Engineer: Our target is a bacterial DUF1579 domain-containing protein. The site spans several strands and nearby loops, and the binder is an antibody Fv.

Target: MSTHARFGFRAAVCFLVLGGLMPSWAQSAPCDQPEARQFDFWAGKWDVYEKGEQVGFNHISIIQGGCTLLEEYHGVKGPFEGKSFNYYDPSDTSWHQVWVDNSGTRLHLVGGFDGERMVMSGSRLSKGAAVIDRIAWTPHPDGTVRQVWDYSRDEGKTFTIVFDGLYRPHPDGSD

Starting design: VH: EVQLQQSGPELVKPGASVKISCKASGYTFTDSYMNWVKQSHGKNLEWIGLINPRDGKTRYNQKFKGKATLTVDKSSRTAYMELLSLTSEDSAVYYCARWANNPLERDVWGAGTTVTVSS VL: DIQMTQTTSSLSASLGDRVTISCRASQDIIHDLHWYQQKPDGTVNLLIFYSTYLESGVPSRFSGSGSGTDYSLTISNLEQEDIATYFCQQNNRTPKTFGGGTKLEIK

This is the structural model for those sequences.
């Protein structure tokens, strides 16, 4: 059993504080900092649209006690699928995404939340040339999320949009 | 049809306050932010702030903190902006606006409310 | 704050001309730039959403382009009804900010 079980016992006997361990009332849980919740707006089951046409389904789960958002994407027009892990790293004060898919694409994006949207970017090599990928996620009061992906082939001077998607909450009855 | 109906012109004295209304129709009021914009005589447009009608949370341009207060009344589908401690520099046209969130939505602006602060 | 600069404050052109209005942001705004038309009566209309999307009901003679910090509005085949002031506005970061406007007049 993990070391997490030992922390569960100490809350009931506060006067038996062991050396090197704080009582549970003195410690916050991992990933409880406000920054770790900045991407929670993306959690959910989504129908994903581009220009009014459904292009996929995406299921984003908060896992590992709130430390990670797991993305599971499936396209509607073919066999495309991908997954990502998303997490806030307090050591560099940044959000990270690691994406992999069945076309062999791999992305590592780094960025943060600016108070209105999440923006992450990362570089990759494509046939020896640098490409910068950038993704922005914007939540809206109606419960939708807009996701825009663009890239640059000229070291960030210009960006071309390759995906502009609208996430609509999947109806409850289909679960 | 989406419409934002703003209250009529206001003539006020320096130091007073004024409350401007913006009544929404034709869409679900709680599904979109309500933005407020000031337009001064010189054509300058300045974003004052926004309010989320669902929970009443606001975001202000720092320049207008303490000057403007944004509220909503969900039951009447009405947004309000109160301007405090008016000076001649507050004389302007004030707009409420529901801005589009995606390419399939339309922007809707109110017709504007003229506030004149006479000294 | 992100400063939006429209260096041309007024512009005269003839009917049928192609007119381009420029807007520059002080930092990258990730395409999140809108173009507004304000008619002489004060009516404000969105023309272009997110740098390039033409709003429904807006004539196809309007188009938007650009990325990063540099954006443009183009009006092809200028018409009388296009007499207005044109504003760019960034929606990327709070506070949302507008350009100073470009007043378009037709000779």
């Amino acid at each position: 059993m993990s070391t997490h079980a030992r922390f569960g016992f100490r809350a009931a006997v506060c006067f038996l504080v062991l050396g090197g361990l704080m009582p549970s009332w003195a410690q916050s849980a991992p990933c409880d900092q406000p920054e770790a919740r900045q991407f929670d707006f993306w959690a959910g089951k989504w129908d994903v649209y581009e220009k009014g046409e459904q292009v996929g389904f995406n299921h984003i789960s908060i896992i590992q006690g709130g430390c990670t958002l797991l993305e599971e994407y499936h396209g509607v027009k073919g066999p495309f699928e991908g997954k990502s892990f998303n997490y806030y790293d307090p050591s560099d004060t940044s959000w990270h995404q690691v994406w992999v898919d069945n076309s062999g694409t791999r992305l590592h994006l780094v960025g943060g939340f600016d108070g209105e949207r999440m923006v992450m970017s990362g570089s990759r090599l494509s046939k020896g040339a640098a490409v910068i990928d950038r993704i922005a996620w914007t939540p809206h009061p109606d419960g939708t999320v807009r996701q825009v992906w663009d890239y640059s082939r000229d070291e960030g001077k210009t960006f071309t949009i390759v995906f502009d998607g609208l996430y609509r909450p999947h109806p409850d009855g289909s679960d | 049809e989406v419409q934002l109906q703003q209250s009529g012109p206001e003539l006020v004295k320096p130091g007073a306050s004024v409350k401007i209304s913006c009544k929404a129709s034709g869409y679900t009021f709680t599904d979109s932010y309500m933005n407020w914009v000031k337009q001064s005589h010189g054509k300058n447009l300045e974003w004052i702030g926004l309010i989320n009608p669902r929970d009443g949370k606001t975001r202000y341009n720092q320049k207008f903190k303490g000057k403007a207060t944004l509220t909503v009344d969900k039951s009447s589908r009405t947004a309000y902006m109160e301007l405090l401690s008016l000076t001649s520099e507050d004389s302007a046209v004030y707009y409420c606006a529901r801005w589009a969130n995606n390419p399939l939505e339309r922007d809707v602006w109110g017709a504007g409310t003229t506030v004149t602060v006479s000294s | 704050d992100i400063q939006m600069t429209q260096t041309t404050s007024s512009l005269s052109a003839s009917l049928g001309d192609r007119v381009t209005i420029s807007c520059r942001a002080s930092q990258d705004i990730i395409h999140d730039l809108h173009w507004y038309q304000q008619k002489p009566d004060g009516t404000v209309n969105l023309l272009i959403f997110y740098s390039t999307y033409l709003e429904s009901g807006v004539p196809s003679r309007f188009s938007g382009s650009g990325s990063g910090t540099d954006y443009s509005l183009t009006i092809s085949n200028l018409e009388q009804e296009d007499i207005a002031t044109y504003f760019c506005q960034q929606n990327n970061r709070t506070p949302k900010t507008f350009g100073g406007g470009t007043k378009l007049e037709i000779k």

Analyst: Every structure and binding outcome here is computed, not measured. Numbering runs sequentially along each chain. Binder residues carry VH or VL, and the rest belong to the target.

Engineer: What does VL H31->I do in CDR-L1?

Analyst: Predicted binding is far weaker. The histidine hydrogen-bonds to D150 and rests against F159 and I161, while the isoleucine candidate has no reliable placement. Losing both the flat ring and its polar group is a likely cause. The starting design remains our baseline.

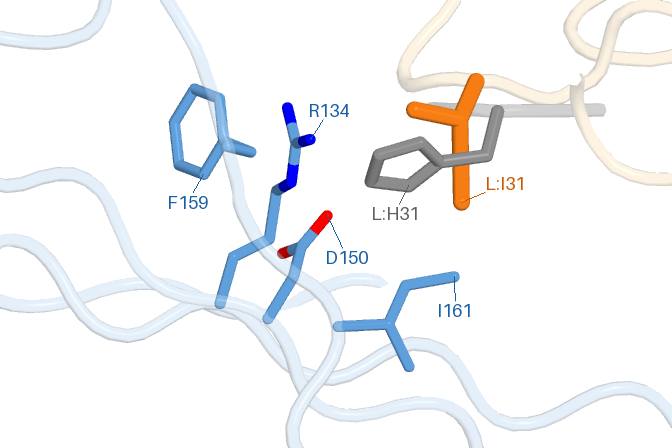
VL H31->I overlaid on the baseline pose, with the old side chain gray, the new one orange, and target D150, F159 and I161 blue. These views use one predicted model apiece and draw its polar contacts as dashes; the text follows the consensus of the predictions, so the two can differ.

Engineer: And VL Y50->W, in CDR-L2?

Analyst: It is predicted to impair binding severely, so it is dropped. Tyrosine lies against R146, V148 and I161 on the strands. With tryptophan no convincing complex emerges, perhaps because the double ring is too bulky there.

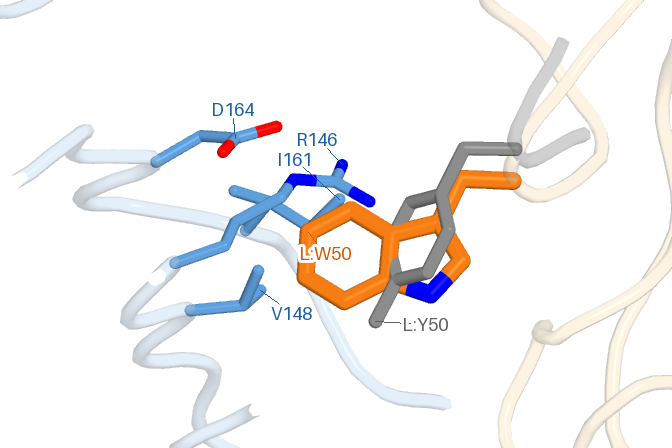
VL Y50->W overlaid on the baseline pose near target R146, V148 and I161.

Engineer: What about VL H31->R?

Analyst: Predicted binding is much weaker, and the baseline stays. Arginine could in principle pair with D150, but the Fv's position becomes uncertain. Apparently a flexible, positive side chain cannot replace a ring seated against F159 and I161.

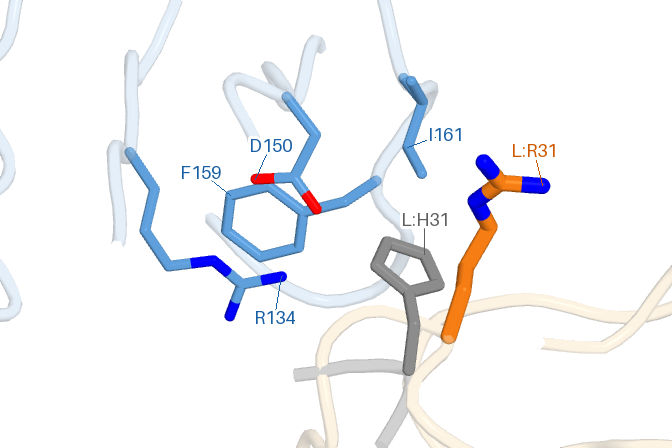
VL H31->R beside target D150, F159 and I161.

Engineer: How does VH N101->E in CDR-H3 fare with VL R93->K in CDR-L3?

Analyst: The pair is predicted to impair binding and is set aside. Glutamate keeps the asparagine's contact with H140 and adds a backbone hydrogen bond to R146. Lysine, like the arginine, only grazes D114 and E116. Framework residue VL F49 loses its contact with R146, which may matter, but neither change can be blamed alone.

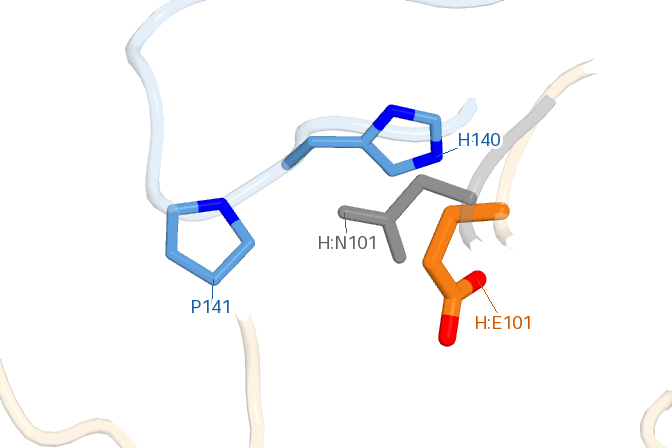
VH N101->E near target H140 and P141.

Engineer: What happens with VL Y50->F?

Analyst: Predicted binding is stronger, and this candidate becomes the baseline. Phenylalanine meets the same R146, V148 and I161, suggesting that a single ring suffices without the hydroxyl. Elsewhere VH N102 loses contact with L166, so the contacts don't explain the gain.

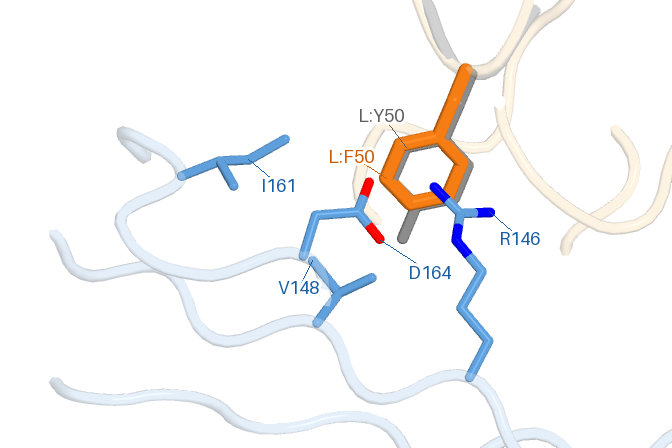
VL Y50->F with target R146, V148 and I161.

Engineer: And VH E105->I, in CDR-H3?

Analyst: Predicted binding is about the same, so the baseline holds. The glutamate sits near the similarly charged D142, whereas isoleucine makes no lasting contact. VH N101 gains a backbone hydrogen bond to R146 and VH N102 regains L166, but packing is lost between VH R59 and E116 and between VL F49 and R146. These effects may cancel.

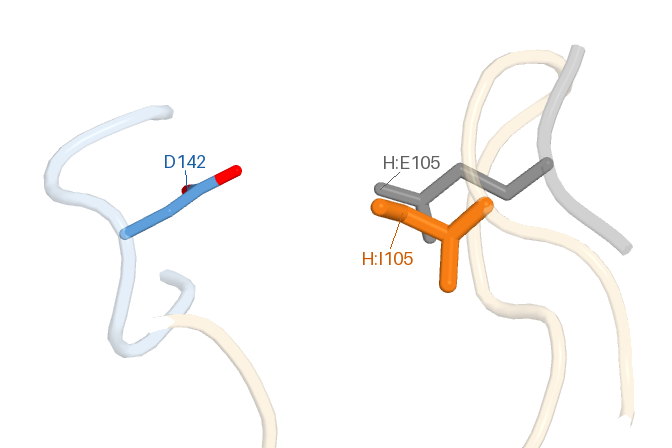
VH E105->I near target D142.

Engineer: Suppose we combine VH N101->S, VH E105->S, VL D28->S and VL R93->Y?

Analyst: That is predicted to impair binding greatly, and none is kept. In the baseline, VH N101 touches H140, VH E105 lies near D142, VL D28 forms a salt bridge with R134, and VL R93 leans on D114. The candidate cannot be placed reliably. Removing the salt bridge is plausibly costly, but that change is not isolated.

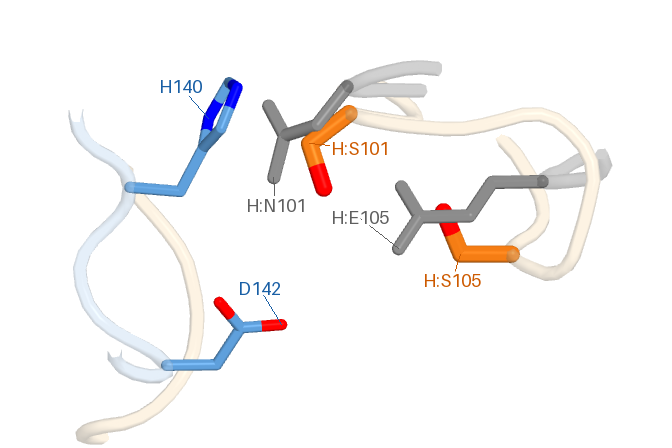
VH N101->S and VH E105->S near target H140 and D142.

Engineer: What of VH P103->E in CDR-H3 with VL K96->R in CDR-L3?

Analyst: Together they are predicted to improve binding, and both enter the baseline. The proline only brushes R146 and D164, while glutamate brings its charge near D164, normally unfavorable. Arginine keeps the lysine's salt bridge to E116 and its closeness to the positive R117. VL N92 gains a backbone hydrogen bond to R117, which may help, though credit cannot go to either change.

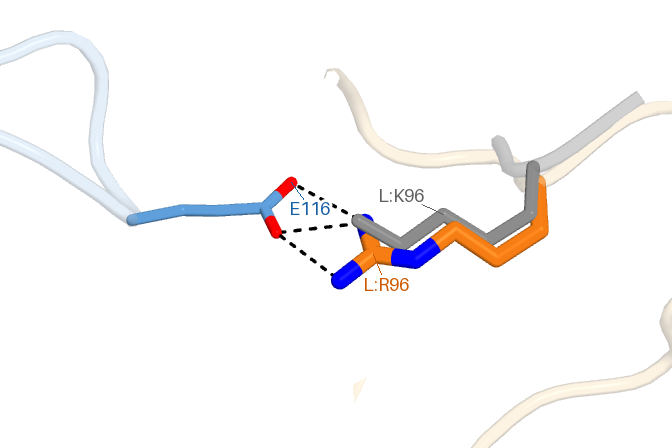
VL K96->R beside target E116.

Engineer: How about VH T30->W, VH R54->S, VL N92->Q and VL T94->S?

Analyst: Predicted binding is far weaker, leaving the baseline as it is. VH W30 skims P141 just as threonine does. VL Q92 keeps the backbone hydrogen bond to R117 but trades the asparagine's additional hydrogen bonding for packing, and VL S94 preserves the bonds to E116. In CDR-H2, VH S54 gives up the arginine's hydrogen bond to the P141 backbone, and elsewhere VL S67 loses its bond to the F159 backbone. These losses may add up, but their shares are unknown.

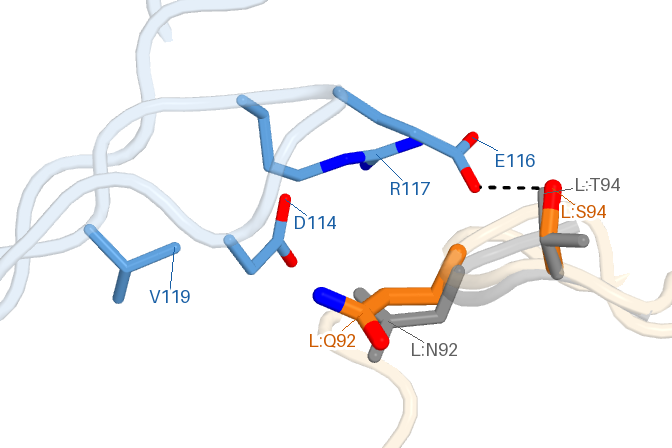
VL N92->Q and VL T94->S near target E116 and R117.

Engineer: What comes of VH N101->E, VH E105->I, VL H31->Y and VL F50->Y together?

Analyst: This candidate is predicted to improve binding, and all four changes carry forward. VH E101 adds a backbone hydrogen bond to its contact with H140, and VH I105 removes a negative charge near D142, scarcely touching it. VL Y31 retains the bond to D150 and the contact with I161, and reaches V148 instead of F159. The restored VL Y50 keeps R146 and V148 but leaves I161. VH N102 now hydrogen-bonds to H140, D142 and T144, while VH N52 loses P141 and VL S67 loses F159.

Neither VH change brings a gain in its earlier candidate, and VL F50 is favored before this, so context seems to matter. No single change can take the credit.

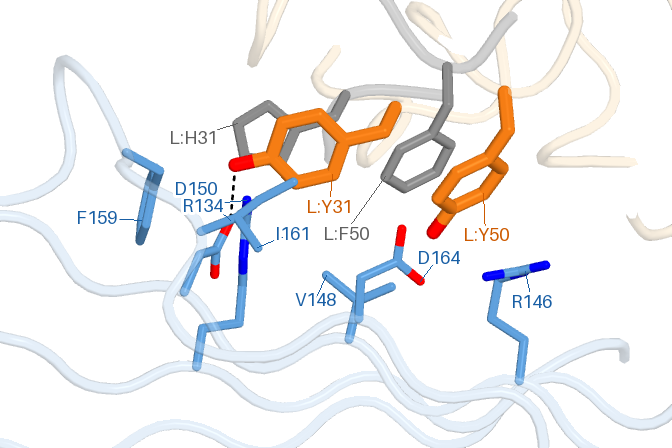
VL H31->Y and VL F50->Y with target R146, V148, D150 and I161.

Engineer: And VL I30->F, in CDR-L1?

Analyst: Predicted binding is weaker, so isoleucine stays. It nestles against V119 and R134. Phenylalanine keeps R134 and reaches A136, V148 and D150 but leaves V119, while VL Y53 loses its packing against K51 and D164. The larger ring may shift how VL sits.

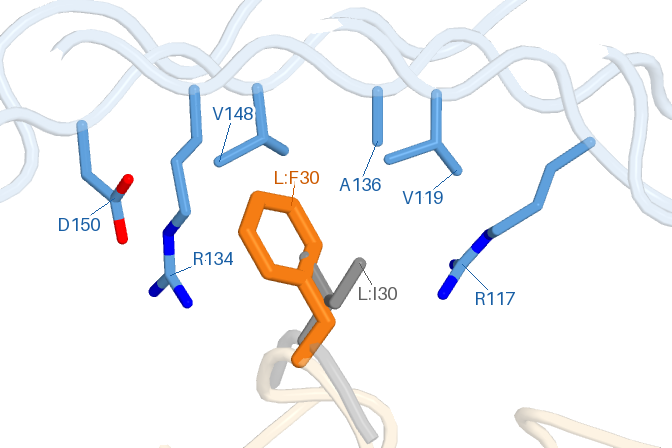
VL I30->F among target V119, R134, A136, V148 and D150.

Engineer: What does VH D31->E do in CDR-H1?

Analyst: Predicted binding is essentially unchanged, and aspartate is retained. Both residues rest on D142 and bond to it backbone to backbone, which probably makes side-chain length matter little.

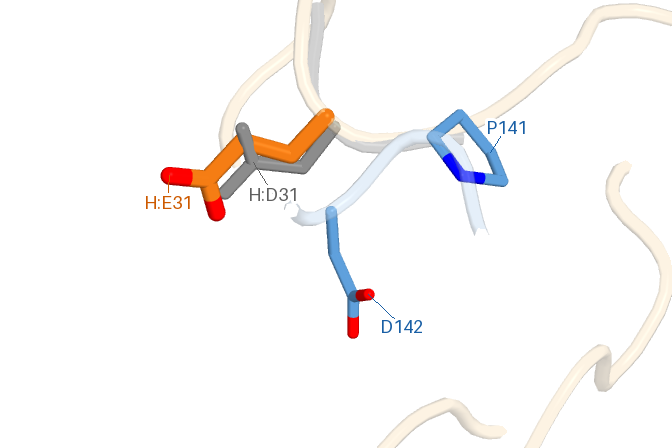
VH D31->E beside target P141 and D142.

Engineer: What about VH Y33->V with VL D32->Y?

Analyst: They are predicted to impair binding sharply and are discarded. VH Y33 lies against P141, and VL D32 forms a salt bridge with R117. Their replacements give no dependable bound arrangement. Losing the ring, losing the charge pair, or both could be responsible.

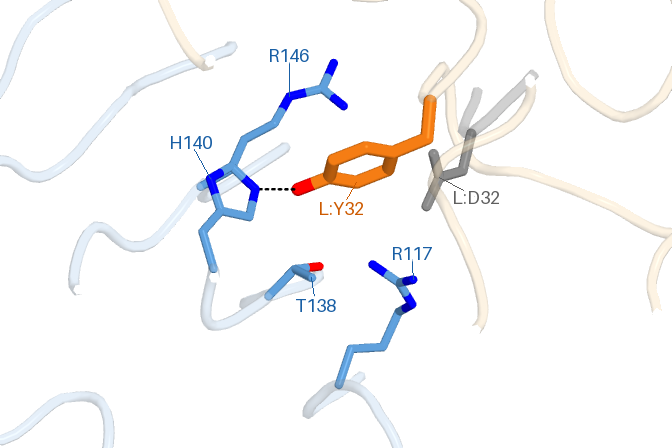
VL D32->Y near target R117, H140 and R146.

Engineer: And VH D31->M, VH Y33->N, VH N102->V and VL Y50->R?

Analyst: Predicted binding is much weaker, and the baseline stands. The original VH residues grip the stretch from H140 to T144, and VL Y50 covers R146 and V148. Valine has no hydrogen-bonding side chain, and arginine might repel R146, but with four changes and no trustworthy placement these remain guesses.

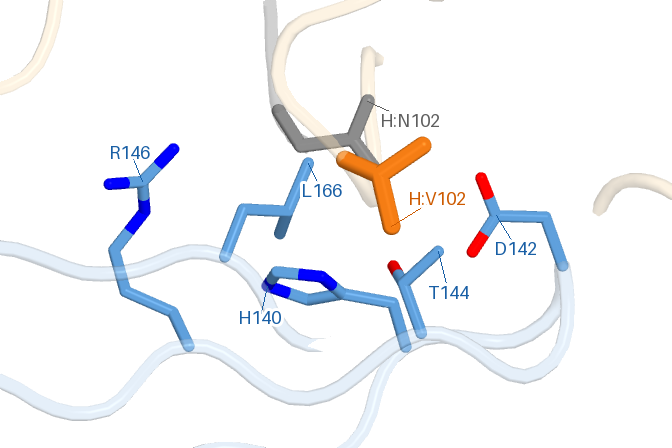
VH N102->V overlaid on the baseline pose near target H140, D142 and T144.

Engineer: Which design is best overall?

Analyst: The current baseline, whose predicted binding is far stronger than the start's, with a confidently modelled interface. It carries VH N101->E, VH P103->E, VH E105->I, VL H31->Y and VL K96->R.

Final design: VH: EVQLQQSGPELVKPGASVKISCKASGYTFTDSYMNWVKQSHGKNLEWIGLINPRDGKTRYNQKFKGKATLTVDKSSRTAYMELLSLTSEDSAVYYCARWAENELIRDVWGAGTTVTVSS VL: DIQMTQTTSSLSASLGDRVTISCRASQDIIYDLHWYQQKPDGTVNLLIFYSTYLESGVPSRFSGSGSGTDYSLTISNLEQEDIATYFCQQNNRTPRTFGGGTKLEIK

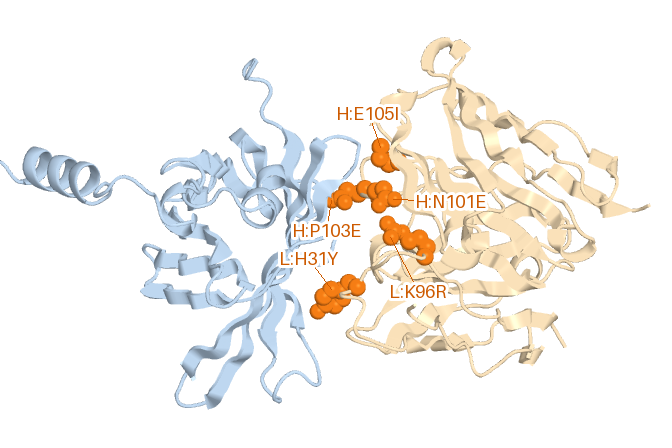
The final complex, with the target pale blue, the binder pale orange and side chains that differ from the start as orange spheres.

Engineer: So what does this target want from a binder?

Analyst: On the strands, the predictions favor a hydrogen-bonding ring at VL 31 facing D150, phenylalanine or tyrosine at VL 50 against R146 and V148, and isoleucine at VL 30 by V119. VL Y53 adds hydrogen bonds to R146 and D164.

Around these, the favored design matches charges: VL D28 with R134, VL D32 with R117, VH E103 with R146, VL R93 with D114, and VH R59 and VL R96 with E116. It holds the H140 to T144 stretch through the VH Y33 ring, the VH D31 backbone, and polar VH R54, VH E101 and VH N102, with an uncharged VH 105 nearby.

The predictions disfavor isoleucine or arginine at VL 31, tryptophan at VL 50 and phenylalanine at VL 30. They also argue against removing the CDR-L1 acids or the side chains that meet P141, although that evidence comes only from combined changes.